# Exploring a minibinder against SixA

The target is the bacterial phosphohistidine phosphatase SixA.

Target sequence: MVGAAMLYLVRHAKAEAAPPGGDDAMRPLSREGREDTVLAGRGLRRIGVRVELVLTSPLRRARETAHLLALELKAEVRVHGALAPGTPAEELVQSLVEFSGTKSLALVGHEPDMGQMASFLLLGDAARLQMPFKSGQVAAVEVASLPPRAPGLLRWFATQQQLAIIGS

Starting minibinder: MRVIIVSYKGVRYRRENYKELLEKILEYAAKNGEVFIKVPKSPEEAKKFEEIFKKLNFGEEVIEIQ

Every structure and every change in binding described here comes from computation, with nothing measured.

## 1. I37V

The binder's I37, in strand 2, only grazes the target's R155, W156 and F157. Shortening it to valine is predicted to weaken binding. The variant has no reliable docked structure, and such light contacts explain little, though the lost methyl group may support the binder's own fold.

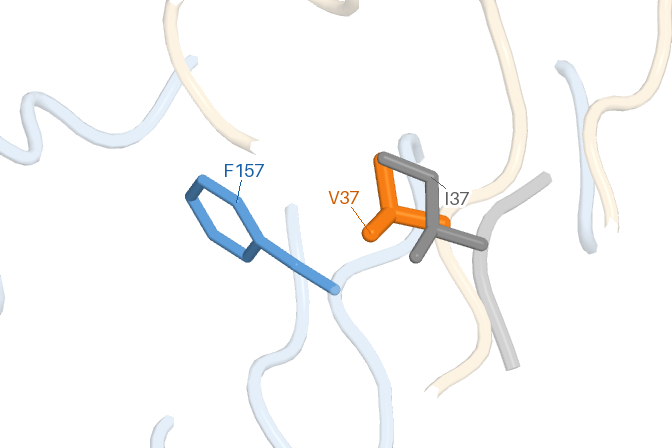
I37V beside the target's F157, with the old side chain in gray, the new one in orange and target residues in blue. The close-ups each come from a single predicted structure, whose polar contacts are dashed; the text goes by what most predictions agree on, which may be fewer bonds.

## 2. L22F

In binder helix 1, L22 rests against the target's L122, L123, L129 and L154. With phenylalanine, the predicted effect is negative. The binder cannot be placed with confidence, perhaps because a rigid ring fits this leucine cluster poorly.

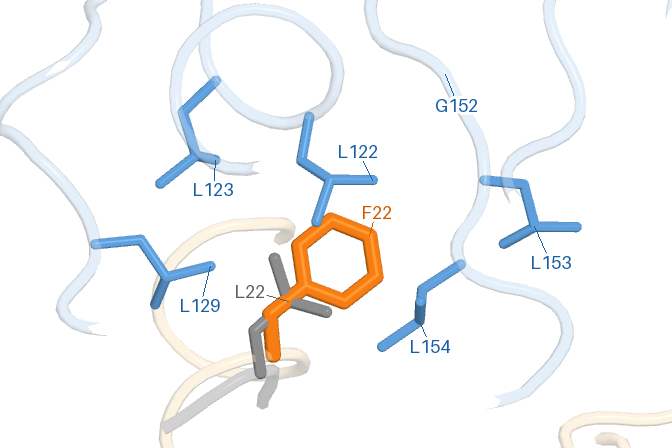
L22F with the target's L122, L123, L129 and L154.

## 3. Y18F/L26M

The binder's loop residue Y18 touches the target's L122, L123 and L153 and hydrogen-bonds to the backbone of G152 and L154. In helix 1, L26 meets the target's L129, M131 and F157. This variant is inferior by the score, and its placement is uncertain. Either the missing hydroxyl or the more flexible methionine could be responsible.

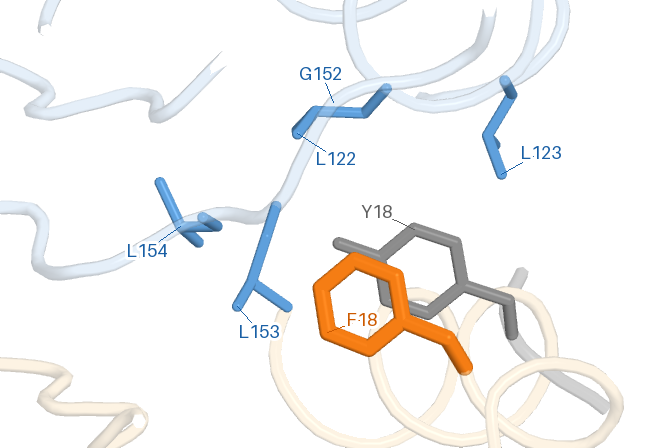
Y18F with the target's L122, L123 and G152 to L154.

## 4. K19V/F36Y

K19, in binder helix 1, lies against the target's L123 and R128, while F36, in strand 2, contacts the target's I47, W156, A158, Q162 and I166. Together the substitutions are predicted to weaken binding, and no dependable complex emerges. Valine favors helices less than lysine, and tyrosine brings a hydroxyl to a largely nonpolar patch, but their effects cannot be separated.

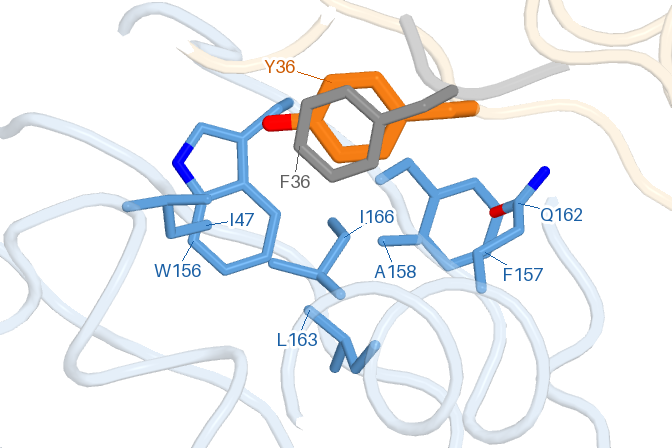
F36Y among the target's I47, W156, A158, Q162 and I166.

## 5. E34Y

E34, in a binder loop, brushes the target's Q161 and Q162. Tyrosine here has a negative predicted effect. The docking is unresolved, and the glutamate's faint contacts offer no clear reason.

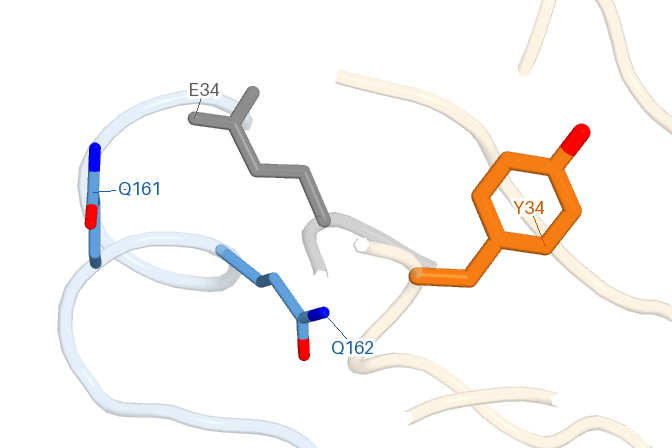
E34Y near the target's Q161 and Q162, with the variant laid onto the earlier design's pose.

## 6. I52S

From binder helix 2, I52 makes marginal contact with the target's R46 and I47. The serine variant is inferior by the score. It yields no trustworthy arrangement, possibly because a small polar residue removes nonpolar bulk that steadies the helix.

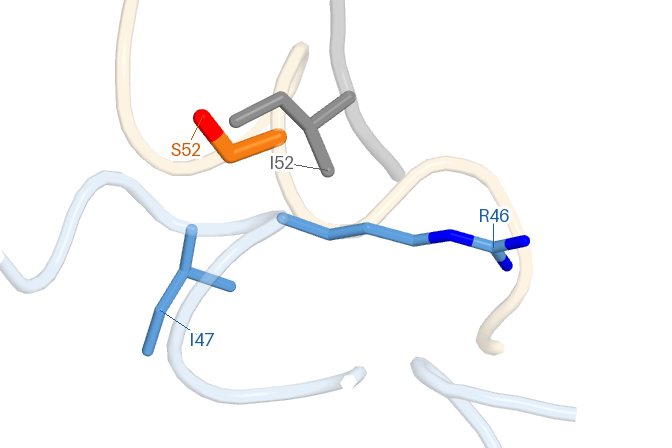
I52S beside the target's R46 and I47.

## 7. F58G

The binder's loop residue F58 covers the target's I165 and I166. Glycine is predicted to weaken binding, so the starting sequence remains the working design. No convincing complex forms in the model. Removing the ring probably uncovers both isoleucines and loosens the loop.

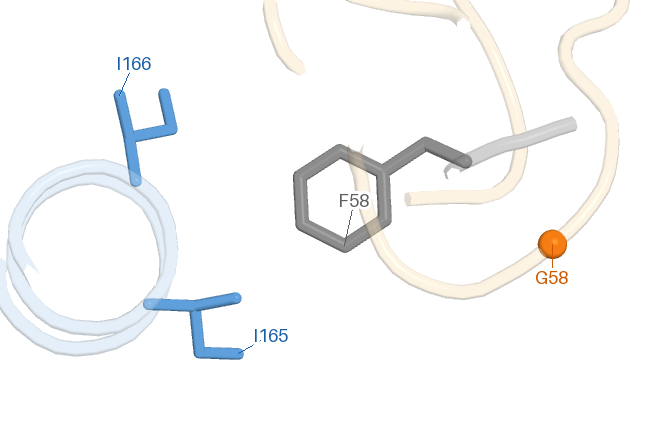
F58G by the target's I165 and I166, with the variant laid onto the earlier design's pose.

## 8. R15H/Y18H

The binder's loop residue R15 leans on the target's P151, while Y18 touches the target's L122, L123 and L153 and bonds to the backbone of G152 and L154. The predicted effect of two histidines is positive, and this variant becomes the working design.

Both make only light contact, H15 with the target's L153 and R155, and H18 with its L123. However, the binder's N17 now hydrogen-bonds to the target backbone at L122 and G152, and the binder's K38 no longer sits near the like-charged target residue R155. The gain may come from the loop settling differently, though neither substitution can be credited alone.

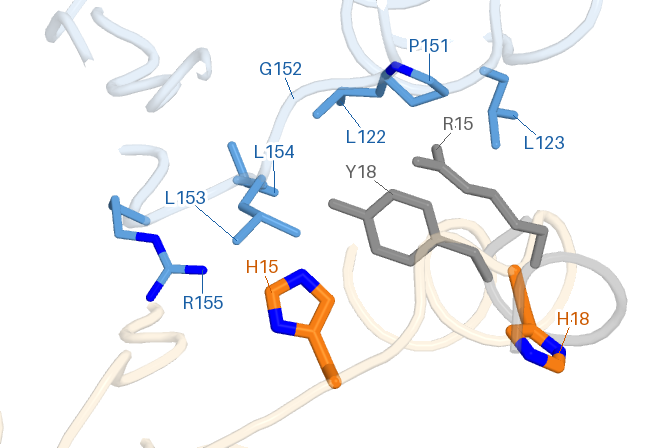
R15H/Y18H with the target's L122, L123 and P151 to R155.

## 9. L22Q

The binder's L22 still nestles among the target's L122, L123, L129 and L154. Glutamine is predicted to weaken binding sharply, leaving no reliable placement. Its amide would probably lack hydrogen-bond partners among these side chains. Given the phenylalanine result, the site seems to need both nonpolar character and a leucine-like shape.

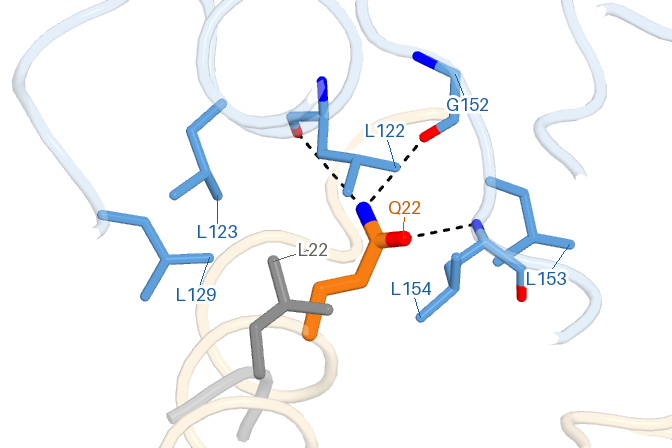
L22Q facing the target's L122, L123, L129 and L154.

## 10. L26K

The binder's L26 sits against the target's L129, M131 and F157. With lysine, the predicted effect is strongly negative. The complex is poorly defined, and the cost of burying a charge in this oily patch is a likely cause.

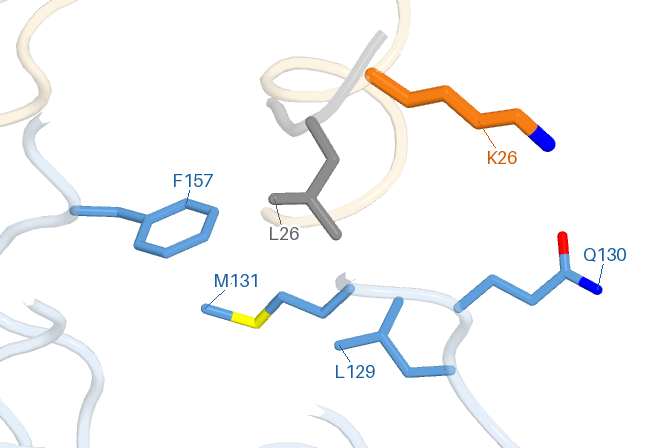
L26K with the target's L129, M131 and F157.

## 11. L56F

In the working design, L56 of helix 2 contacts the target's I166. The phenylalanine variant is far inferior by the score. No clear binding geometry emerges, and the larger ring may crowd the space between the binder helix and the target.

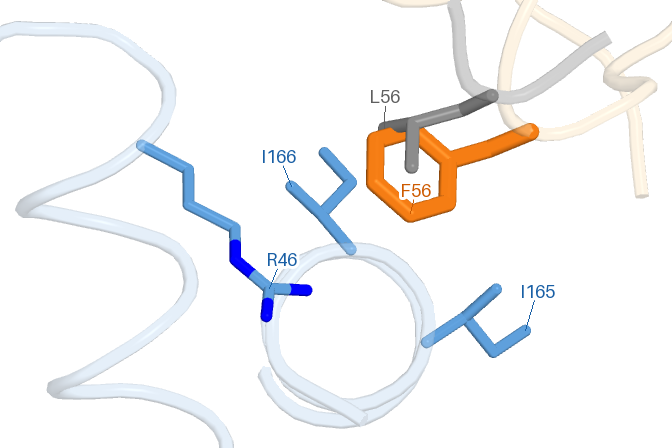
L56F near the target's R46, I165 and I166.

## 12. I52A

The binder's I52 now presses against the target's I47. Alanine is predicted to weaken binding greatly, and the docking becomes uncertain. Since alanine is nonpolar and suits helices, lost bulk is the simplest explanation covering both it and serine.

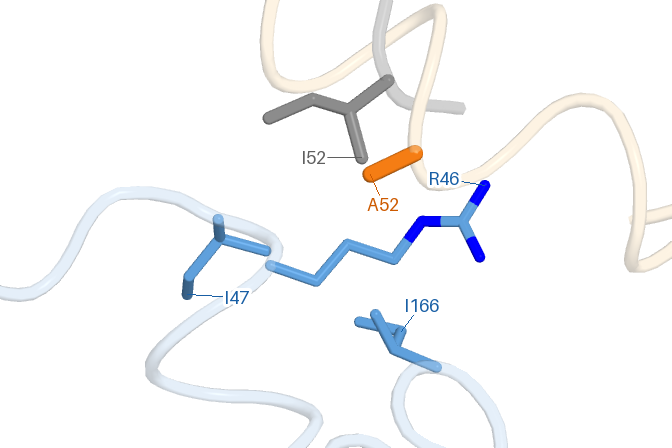
I52A near the target's R46, I47 and I166.

## 13. F49W

F49, in binder helix 2, touches the target's I47 and W156. Tryptophan is superior by the score and joins the working design.

W49 keeps only the I47 contact. Elsewhere, the binder's E34 gains a salt bridge to the target's K134 and a hydrogen bond to its T159, while binder M1 shifts from target I166 to I165. Hydrogen bonds from binder N17 to target L122 and from binder V35 to target Q162 disappear. The larger ring may seat the binder a little differently, but these trades do not clearly explain the gain.

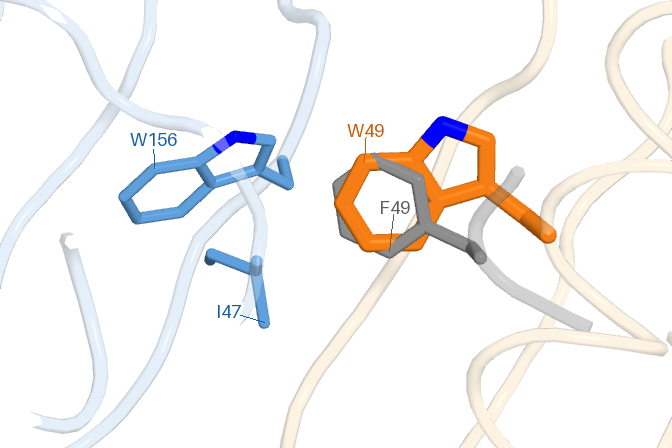
F49W with the target's I47 and W156.

## 14. V39I

V39, just beyond binder strand 2, touches the target's L154 and forms a backbone-to-backbone hydrogen bond with its R155. Isoleucine is predicted to strengthen binding and is carried forward.

I39 keeps both interactions, lies against R155 and adds another hydrogen bond to it through the binder backbone. The N17 bond to target L122 returns, binder M1 moves back to target I166, and the binder's G33 backbone bonds to target Q162, although E34 loses its new partners. The extra methyl group plausibly fills space along the target strand while preserving valine's branched shape.

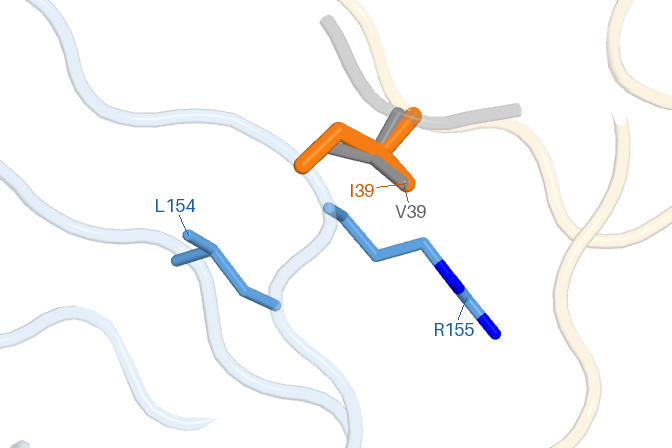
V39I against the target's L154 and R155.

## 15. H15R

The binder's H15 only skims the target's L153. Restoring arginine has a strongly negative predicted effect.

R15 finds no lasting partner. Binder residues M1, E34 and F36 gain contacts with the target's I165, T159 and Q162, respectively. However, the N17 bond to target L122, the G33 bond to target Q162 and the I39 side-chain contact with target R155 are lost. Histidine therefore seems to matter indirectly here, perhaps by positioning the loop.

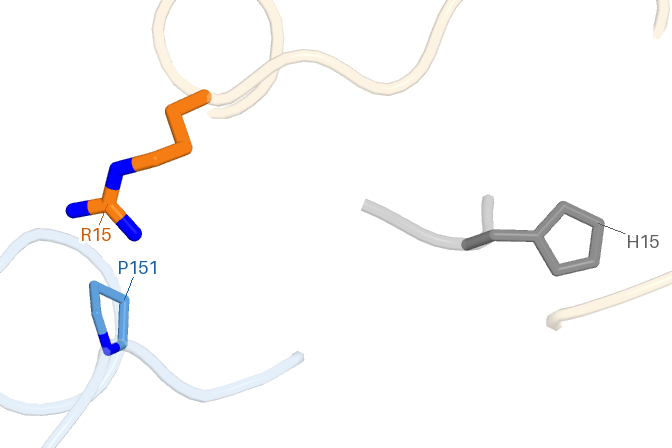
H15R near the target's P151, with the old binder laid onto the new pose.

## 16. I37V

The binder's I37 still has only glancing contact with the target's R155, W156 and F157. In this background, valine is far inferior by the score.

V37 forms a backbone-to-backbone hydrogen bond with target F157, and binder E34 regains its salt bridge to target K134. Meanwhile, binder residues N17, G33 and F53 lose their interactions with the target's L153, Q162 and I47, respectively. As in the first variant, isoleucine may be supporting the binder's shape, which new polar contacts do not make up for.

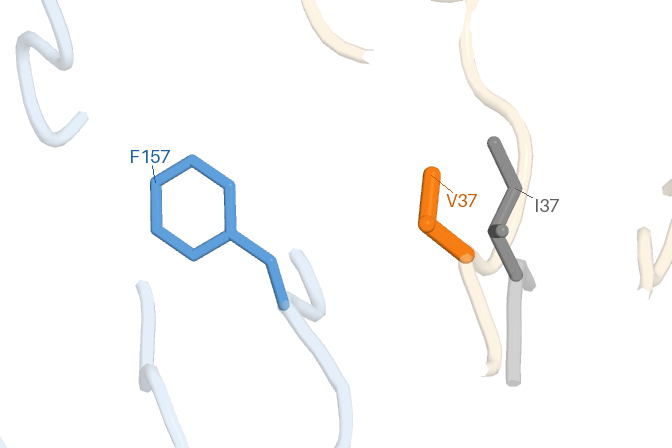
I37V beside the target's F157.

## The resulting design

The best design overall is variant 14, carrying R15H/Y18H/V39I/F49W. It is far superior to the start by the score, and its interface is predicted with confidence.

Final sequence: MRVIIVSYKGVRYRHENHKELLEKILEYAAKNGEVFIKIPKSPEEAKKWEEIFKKLNFGEEVIEIQ

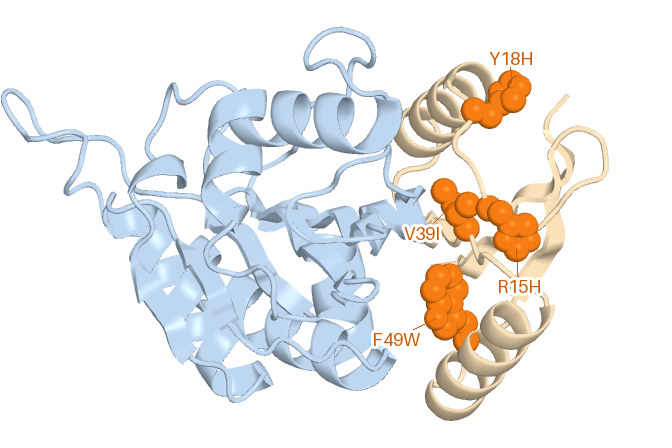
The final complex, with the target in pale blue, the binder in pale orange and side chains that differ from the start as orange spheres.

## What SixA wants from a binder

The predictions favor closely fitted nonpolar side chains on two target surfaces. Leucines at binder positions 22 and 26 cover the patch formed by the target's L122, L123, L129, M131, L154 and F157. On the other surface, binder F36 spans the target's I47, W156, A158 and I166. W49 meets target W156 in the final model, I52 and F53 meet target I47, L56 meets target R46, and F58 covers target I165 and I166.

Between these surfaces, isoleucine is preferred to valine at binder positions 37 and 39, with I39 pairing with the backbone of target R155. The modelled polar contacts include binder N17 with the target backbone at L122 and G152, the binder's G33 and V35 backbone with target Q162, and salt bridges from binder K41 to target E142 and binder E45 to target R155. Histidine is favored over arginine at binder position 15, at least alongside H18.

The predictions argue against a polar residue at binder position 22, a charge at 26, aromatic rings at 22, 34 or 56, and small residues at 52 or 58. Even lightly touching positions such as 15 and 37 can strongly affect predicted binding, so they should not be treated as free to change.